# Reading a Binder's Interface on Flavodoxin

The surface of flavodoxin that this binder covers is a short, largely greasy helix flanked by loops that bring aromatic rings and a few charges. Flavodoxins are small electron-transfer proteins that carry a flavin cofactor. The binder is a small helical protein of 93 residues.

Target, flavodoxin (possibly one domain of it): MSKIGIIFVSVHHENTLKVLQAMKDEVELDLIPINYVKSADLSQYDYLGFASGVYYNKLSNALMKQIKNLDLSNKKTFIVYTCGSHYKKYEAEAEEILKTKSTYLGTYYCRGYDTFGPLKLIGGIARKHPSIKDIRLAQAFITDIILR

Starting design: ESPKDRIARYIRQALGYAQQDDEKSKKEFVKNLKDLIKFMKEIGLKNADEVLIQHLVSIEKISKDYGEIYIKVVAENTGLSEEEIRRRAKKAQ

This is the structural model for those sequences.
């Protein structure tokens, strides 16, 4: 039986965690907080997901460090992220790395409620995200991933 | 793109530029910040100064050099003095 682990960082309004929990409700998988990666047995997983929000205009530095340093040979990998607005391809660097060291399967992203710093003073953006539609699309994504 | 989404884009782009230490990034940072100030004036944002002060707090966490560039640009493009900007940013931390 294929096993799925998702290594994650979720800070802002738990946007990323909400998406990941919705995936876990649909498919059996383990959620691995970034600070527990050192103590986790990653060898048990056929699939490894990497998930974070967008912080300071990029994916989490801690997540990127794991993507760069982990041995991902024989792993099927994917990316999940949330952002306040999607005006660039935030996964570009991670995608390049994962393509060279694993079987990279793709990325899912959606918007999430964002009150970072000065944005709080204008009431935030993406207040209604992740939406019900975003959640259903996330569940469709992970269901498709496990068939590959 | 809504006005709030556009302000957010300017803010995040500036955070991206502030993480790079080359002259092209500094020029893009200045242009981006001037565009943000102009846009907030165009839409009549009442708390634009407060937004700019909080934005400086975020920039300074990344780069002191970009913080200094930021202060100069804001002082040149608003009614705030450099002294007032520094004072309000320190208080906002």

On the target, the helix contributes Gly117, Pro118, Leu119, Leu121 and Ile122. Around it lie Tyr56, Asn57, Lys58, Ser85, Tyr87, Asp114 and Phe116 in loops, the loop from Gly123 to Ile125, and Arg111 on a strand. The binder meets this surface with its first helix, a loop around residue 45, and its third helix. Structures and binding outcomes here are all computed; nothing has been measured.

Each mutant below changes the best design so far, which at first is the starting design. Try to guess each result before reading on.

## 1. I7M/L15K

Both substitutions fall on the binder's first helix. Ile7 rests against target Ile122, and Leu15 sits against target Tyr56 and Phe116. What happens when Ile7 becomes methionine and Leu15 becomes lysine?

This mutant is predicted to bind much worse, so the starting design remains the reference. The model no longer places the binder reliably, leaving no new contacts to read. A likely reason is that Lys15 puts a charge where a greasy side chain had met two aromatic rings, though the pair was tested together.

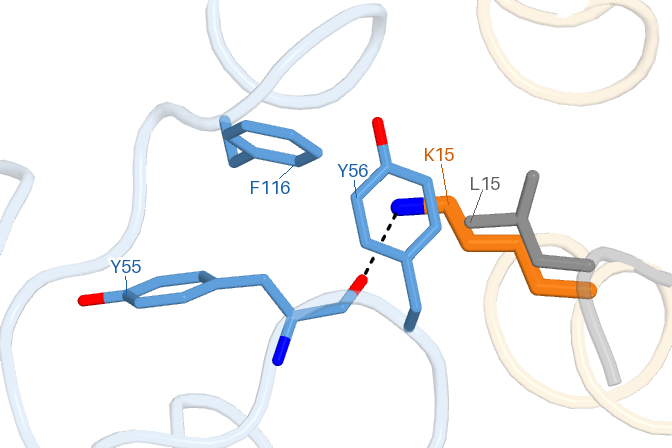
Close-up of L15K, with the old side chain gray, the new one orange, and target residues Tyr55, Tyr56 and Phe116 blue. Only one of the repeated predictions is pictured each time, with dashes for its possible hydrogen bonds; a bond that most other predictions lack is treated as absent in the text.

## 2. D5W/A8F

Binder Asp5 forms a salt bridge with target Arg111. One helical turn on, the small Ala8 touches target Leu119 and Ile125. Can two large aromatic side chains take their places?

Predicted binding is much weaker, and the starting design is kept. Again the pose cannot be trusted, so the new contacts are unknown. The substitutions remove a negative charge that faced an arginine and add bulk at a small residue; either could plausibly hurt, and the mutant cannot separate them.

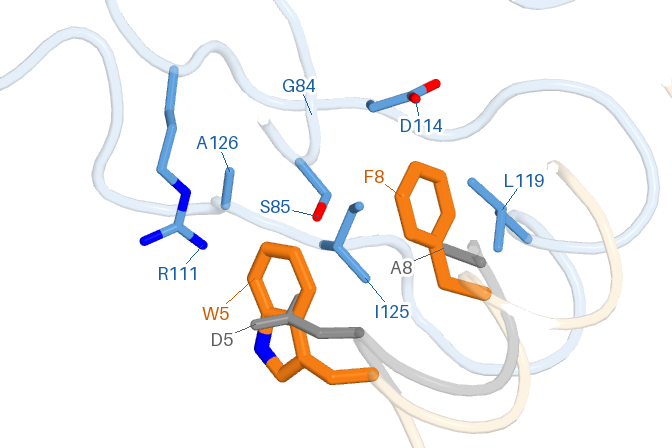
Close-up of D5W and A8F with target residues Gly84, Ser85, Arg111, Asp114, Leu119, Ile125 and Ala126.

## 3. V51A/Q54I

On the binder's third helix, Val51 presses against target Leu121, while Gln54 lies over target Gly117 and Pro118. What if the first side chain shrinks and the second turns greasy?

The mutant is predicted to bind worse and is set aside. Ile54 keeps its two contacts and adds Leu121, but Ala51 only grazes Pro118 and Leu121. Nearby, binder Asn47 loses its hydrogen bond to the backbone of Leu121, although it, Ile11 and Glu50 gain some packing. The smaller side chain at 51 probably fills the space less well, and the extra contact from Ile54 does not make up for the losses.

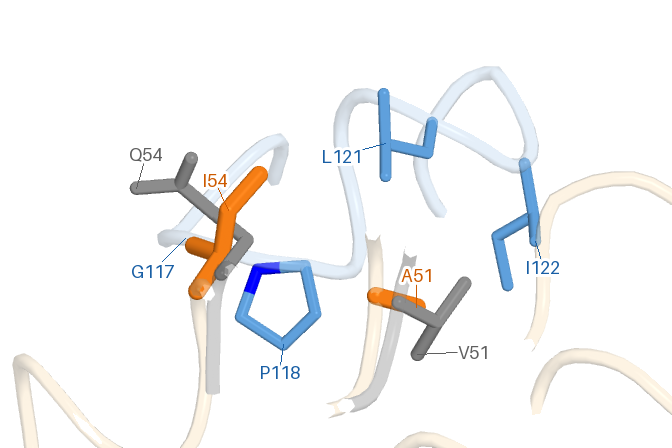
Close-up of V51A and Q54I with target residues Gly117, Pro118, Leu121 and Ile122.

## 4. K4E/Q19K

These positions lie near opposite ends of the binder's first helix. The Lys4 side chain hydrogen-bonds to the backbone of target Ile122 and also packs against that residue. The Gln19 side chain hydrogen-bonds to the backbone of target Tyr56 and to Lys58. Does reversing the charge at one end and adding a charge at the other help?

Predicted binding is weaker, and the starting design still leads. Glu4 stays against Ile122 but loses the hydrogen bond. Lys19 keeps its bond to the Tyr56 backbone and packs on that ring, but no longer bonds to Lys58. The lost bond at position 4 may contribute.

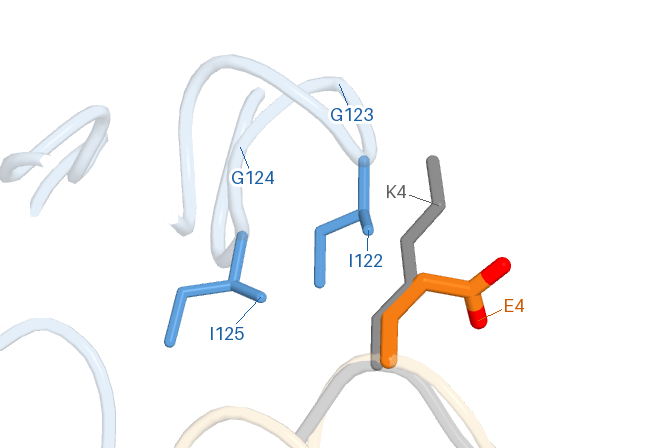
Close-up of K4E with target residues Ile122, Gly123, Gly124 and Ile125.

## 5. K4R/Q19N

The same two positions change again, starting from the same Lys4 and Gln19 contacts. This time Lys4 keeps its positive charge as arginine, and Gln19 is shortened to asparagine. Is this gentler pair better tolerated?

It is not: the mutant is predicted to bind worse, and nothing is carried forward. Yet Arg4 hydrogen-bonds to the backbones of both Ile122 and Gly124 and reaches Ile125 as well. Asn19 keeps the bond to the Tyr56 backbone and loses the one to Lys58. Elsewhere, binder Arg9 comes away from Tyr87, Leu45 from Ile122, and Gln54 from Gly117, while Gln54 gains Leu121 and Lys61 gains Tyr56. The contacts do not settle why the balance is unfavorable.

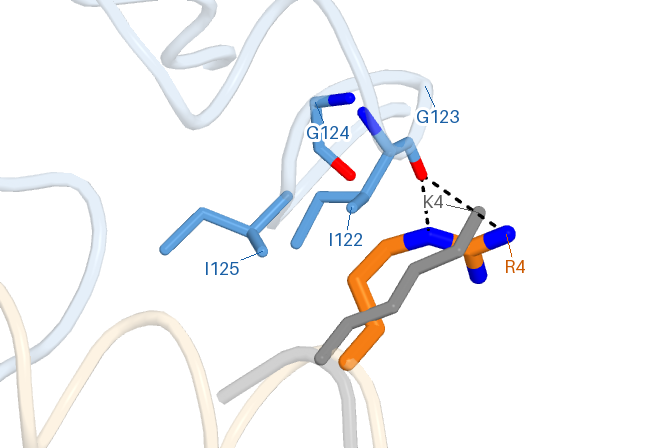
Close-up of K4R with target residues Ile122, Gly123, Gly124 and Ile125.

## 6. Q19E/I62E

Gln19 bonds to the Tyr56 backbone and to Lys58, and Ile62, on the binder's third helix, packs against the same target Tyr56. What do two glutamates do here?

Predicted binding is essentially unchanged, so the starting design keeps its place. That is surprising, because both new side chains make only slight contact: Glu19 with Tyr56 and Asn57, Glu62 with Tyr56. Binder Gln13 also loses its backbone hydrogen bond to Tyr87, and Ser58 its packing on Phe116. The contacts do not explain why these losses carry no predicted cost.

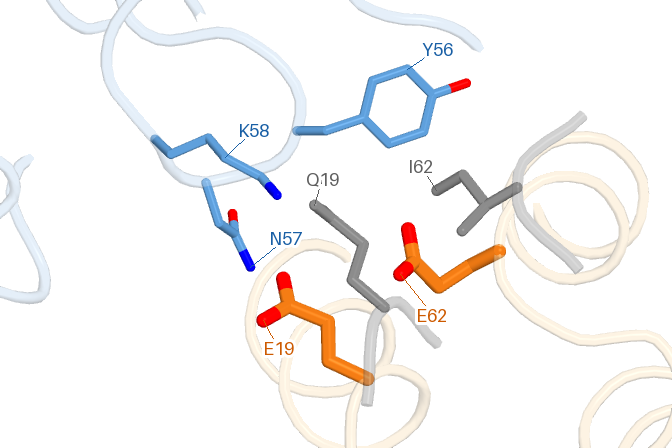
Close-up of Q19E and I62E with target residues Tyr56, Asn57 and Lys58.

## 7. L15W/Q54F

Leu15 lies between the binder and target residues Tyr56 and Phe116, and Gln54 covers Gly117 and Pro118. Would larger, aromatic side chains grip this surface better?

The mutant is predicted to bind worse and is not kept. Trp15 does touch Tyr56, Asn57 and Phe116, and Phe54 touches Pro118, Lys120 and Leu121. But binder Ala8 loses Leu119, Leu45 loses Ile122, and Gln13 loses its backbone bond to Tyr87. Perhaps the added bulk disturbs the fit of the neighbors.

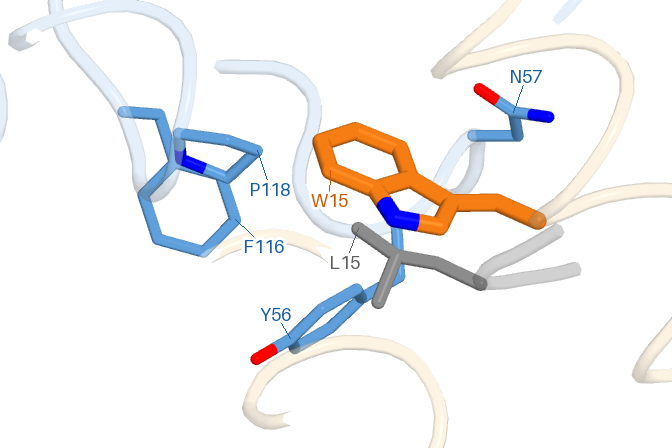
Close-up of L15W with target residues Tyr56, Asn57, Phe116 and Pro118.

## 8. L45N/E50K

Leu45, in a binder loop, rests on target Ile122. Glu50, on the third helix, only brushes Leu121. Does it matter if the loop residue turns polar and the helix residue switches charge?

Predicted binding is weaker, and the starting design stands. Asn45 now scarcely meets Ile122, while Lys50 makes the same slight contact with Leu121 as before. The likelier cause is the polar side chain at 45, which suits a greasy neighbor poorly, but the pair was not separated.

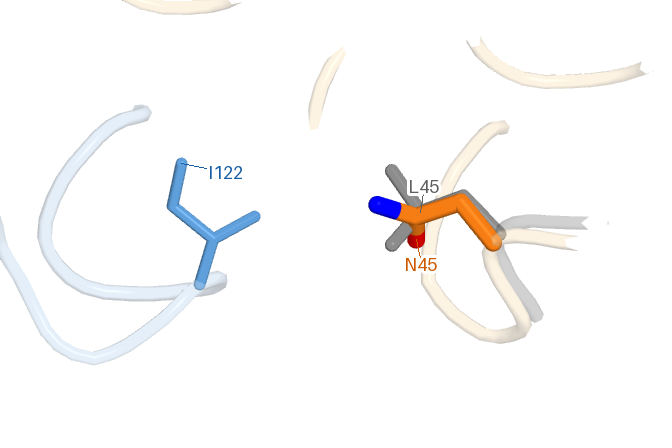
Close-up of L45N with target residue Ile122.

## 9. A8V/G16A

Ala8 touches target Leu119 and Ile125, and Gly16 makes slight contact with Asn57. Each substitution adds only a little carbon to the first helix. Is there room for it?

This mutant is predicted to bind much worse, and the starting design is retained. No reliable pose comes back, so the new contacts cannot be described. One inference is that the helix sits close to the target here and has little space for extra bulk.

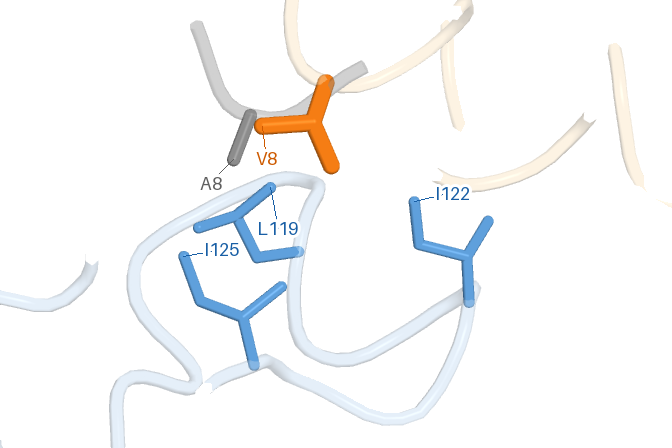
Close-up of A8V with target residues Leu119, Ile122 and Ile125.

## 10. R12Y/K64P

Arg12, in the middle of the binder's first helix, packs on target Tyr87 and forms a salt bridge with Asp114. Lys64, on the fourth helix, has no steady contact with the target. What is the result of trading the arginine for tyrosine and the lysine for proline?

The mutant is predicted to bind better, and both substitutions are carried forward in the new best design so far. Tyr12 spreads over Ser85, Tyr87, Phe116 and Leu119, and still hydrogen-bonds to Asp114; its backbone also bonds to Tyr87. Gln13's backbone bond to Tyr87 and Ser58's packing on Phe116 are lost. An aromatic ring probably suits this mixed, partly aromatic patch better than a charged chain. Pro64 touches nothing on the target, and its share is unknown.

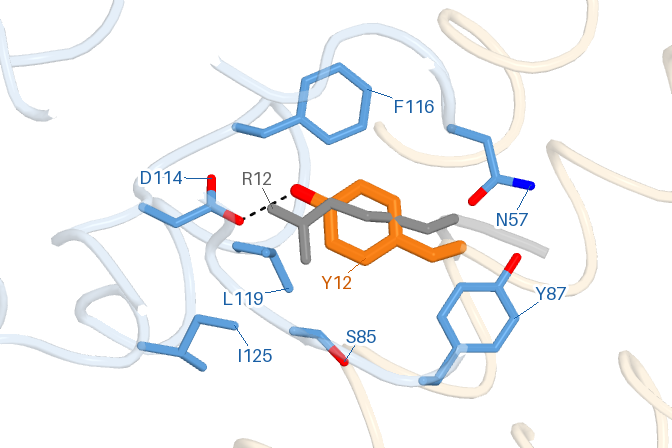
Close-up of R12Y with target residues Asn57, Ser85, Tyr87, Asp114, Phe116, Leu119 and Ile125.

## 11. S58A/E83S

In the design that now carries Tyr12 and Pro64, Ser58 on the third helix lightly touches target Tyr56, Phe116 and Pro118. Glu83, on the fifth helix, lies away from the target. What do these two small changes do?

Predicted binding is stronger again, and Ala58 and Ser83 join the best design so far. Ala58 still makes only light contact with Tyr56 and Phe116, and Ser83 makes none. Removing a polar group beside aromatic rings may help slightly, but the contacts do not really account for the gain.

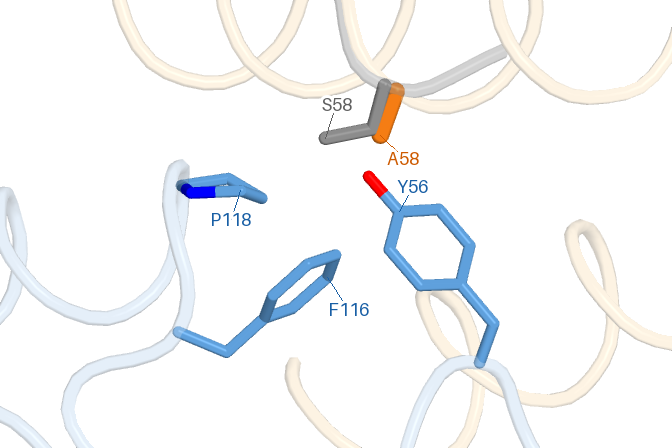
Close-up of S58A with target residues Tyr56, Phe116 and Pro118.

## 12. Y12N/L45Q

Tyr12 now meets Ser85, Tyr87, Phe116 and Leu119, bonds to Asp114, and uses its backbone to bond to Asn57 and Tyr87. Leu45 still rests on Ile122. Can smaller or more polar side chains serve instead?

The mutant is predicted to bind worse, and Tyr12 and Leu45 stay. Asn12 retains only its packing on Tyr87, and Gln45 barely reaches Ile122. Some contacts appear elsewhere: Gln13 bonds through its backbone to Tyr87, Gln19 bonds to Lys58, and Ala58 packs on Phe116. The loss of the broad aromatic contact at 12 is a plausible cause, with position 45 perhaps adding to it.

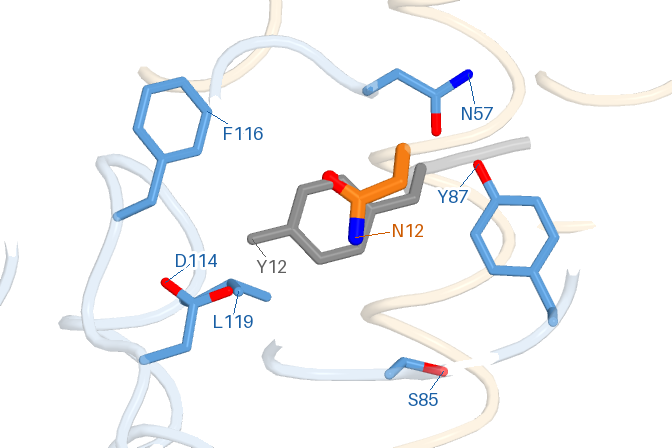
Close-up of Y12N with target residues Asn57, Ser85, Tyr87, Asp114, Phe116 and Leu119.

## 13. K4D/I11A

Lys4 bonds to the Ile122 backbone and packs on that residue, while Ile11 sits against target Pro118. How does the interface respond to an aspartate and an alanine?

Predicted binding is weaker, so neither substitution is kept. Asp4 still packs on Ile122 and gains a salt bridge with target Arg127, but loses the backbone bond. Ala11 has no steady contact with the target, although Ala58 now packs on Phe116. Alanine is probably too small to replace isoleucine against Pro118.

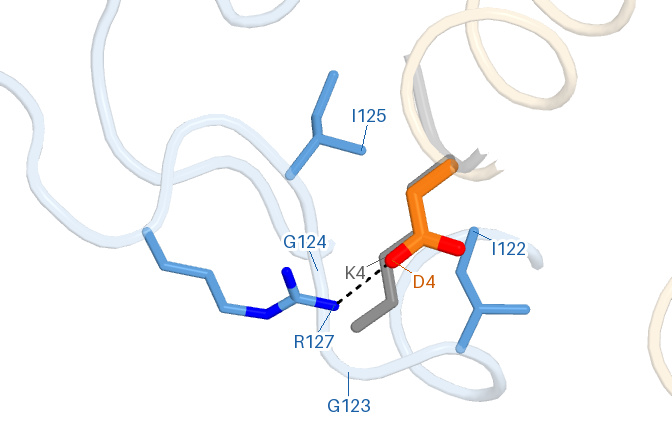
Close-up of K4D with target residues Ile122, Gly123, Gly124, Ile125 and Arg127.

## 14. Y17N/D49N

Tyr17 on the first helix and Asp49 on the third have no steady contact with the target. Are they therefore free to change?

Apparently not both: this mutant is predicted to bind much worse, and the best design so far is unchanged. The model gives no dependable pose. Since neither original residue touches flavodoxin, the contacts cannot explain the drop; a role within the binder itself is possible but not shown.

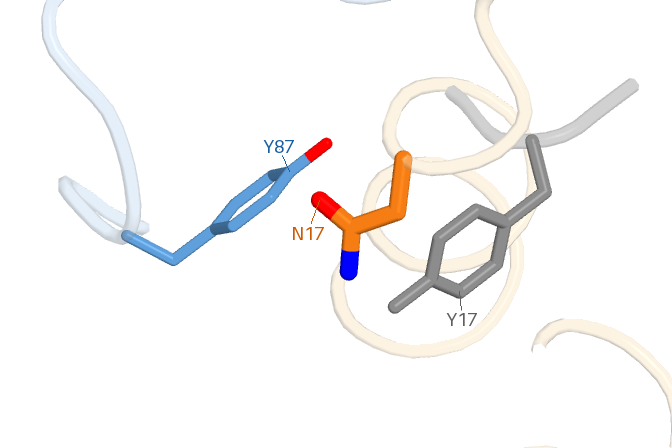
Close-up of Y17N, laid onto the earlier design's pose, with target residue Tyr87.

## 15. I11L/A58E

Ile11 rests on Pro118, and Ala58 lightly touches Tyr56 and Phe116. What follows from reshaping the first side chain and placing a charge at the second position?

Predicted binding stays about the same, and the existing best design is kept. Leu11 packs on both Pro118 and Leu119. Glu58 hydrogen-bonds to Tyr56 and packs on Phe116. The contacts look richer, yet they bring no predicted gain, and nothing in them explains why.

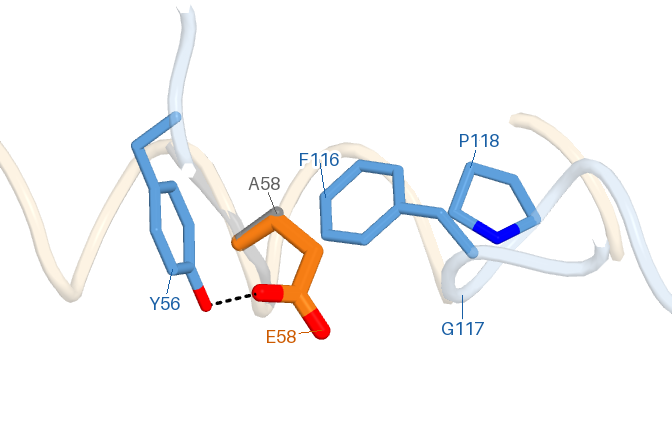
Close-up of A58E with target residues Tyr56, Phe116, Gly117 and Pro118.

## 16. I11L/Y12R

Leucine returns at position 11, where Ile11 sits on Pro118. Beside it, Tyr12, with its wide contact across Ser85, Tyr87, Phe116 and Leu119 and its bond to Asp114, goes back to arginine. Does the restored charge compensate for the lost ring?

The mutant is predicted to bind much worse and is not carried forward. Arg12 recovers the salt bridge with Asp114 and still packs on Tyr87, with its backbone bonded there, but gives up Ser85, Phe116 and Leu119. Leu11 again touches Pro118 and Leu119. Because I11L came without a predicted penalty in the previous mutant, the loss of the tyrosine is the likelier cause.

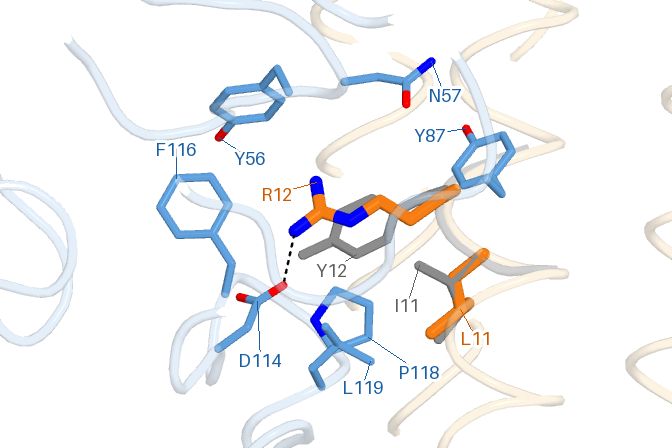
Close-up of I11L and Y12R with target residues Tyr56, Asn57, Tyr87, Asp114, Phe116, Pro118 and Leu119.

## What this target wants from a binder

The overall best is the design carrying R12Y/K64P/S58A/E83S, which is predicted to bind much better than the starting design.

Final design: ESPKDRIARYIYQALGYAQQDDEKSKKEFVKNLKDLIKFMKEIGLKNADEVLIQHLVAIEKISPDYGEIYIKVVAENTGLSESEIRRRAKKAQ

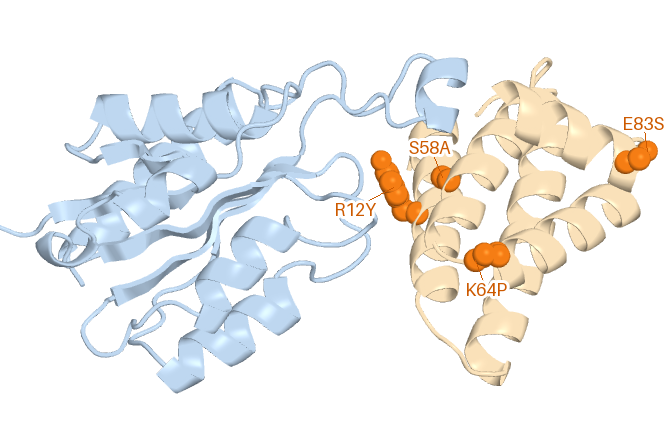
The whole final complex, with the target pale blue, the binder pale orange, and the side chains that differ from the start shown as orange spheres.

The predictions favor a first helix that lies close to flavodoxin's short helix and its aromatic loops. Position 12 gives the clearest lesson: tyrosine, which can cover Tyr87, Phe116 and Leu119 while bonding to Asp114, is favored over arginine and asparagine. Position 8 seems to need a small residue, since valine and phenylalanine both coincide with large predicted losses, each alongside another change.

Greasy side chains of moderate size look best at 15, 45 and 51, facing Tyr56 and Phe116, Ile122, and Leu121 respectively. At 11, isoleucine or leucine keeps contact with Pro118, whereas alanine loses it. Lysine at 4 is the safest choice, as glutamate, arginine and aspartate all appear in weaker mutants, though never alone. Glutamine at 54 likewise outlasts isoleucine and phenylalanine. Positions 19, 58 and 62 look more forgiving: glutamate at each appears in a mutant with no predicted change.

What to avoid, then, is charge or polarity against the greasy patches, bulk where the helix runs close, and the assumption that more contacts mean stronger predicted binding. Residues that never touch the target also deserve care, as Y17N/D49N shows. Most substitutions came in pairs, so these remain preferences to test, not rules.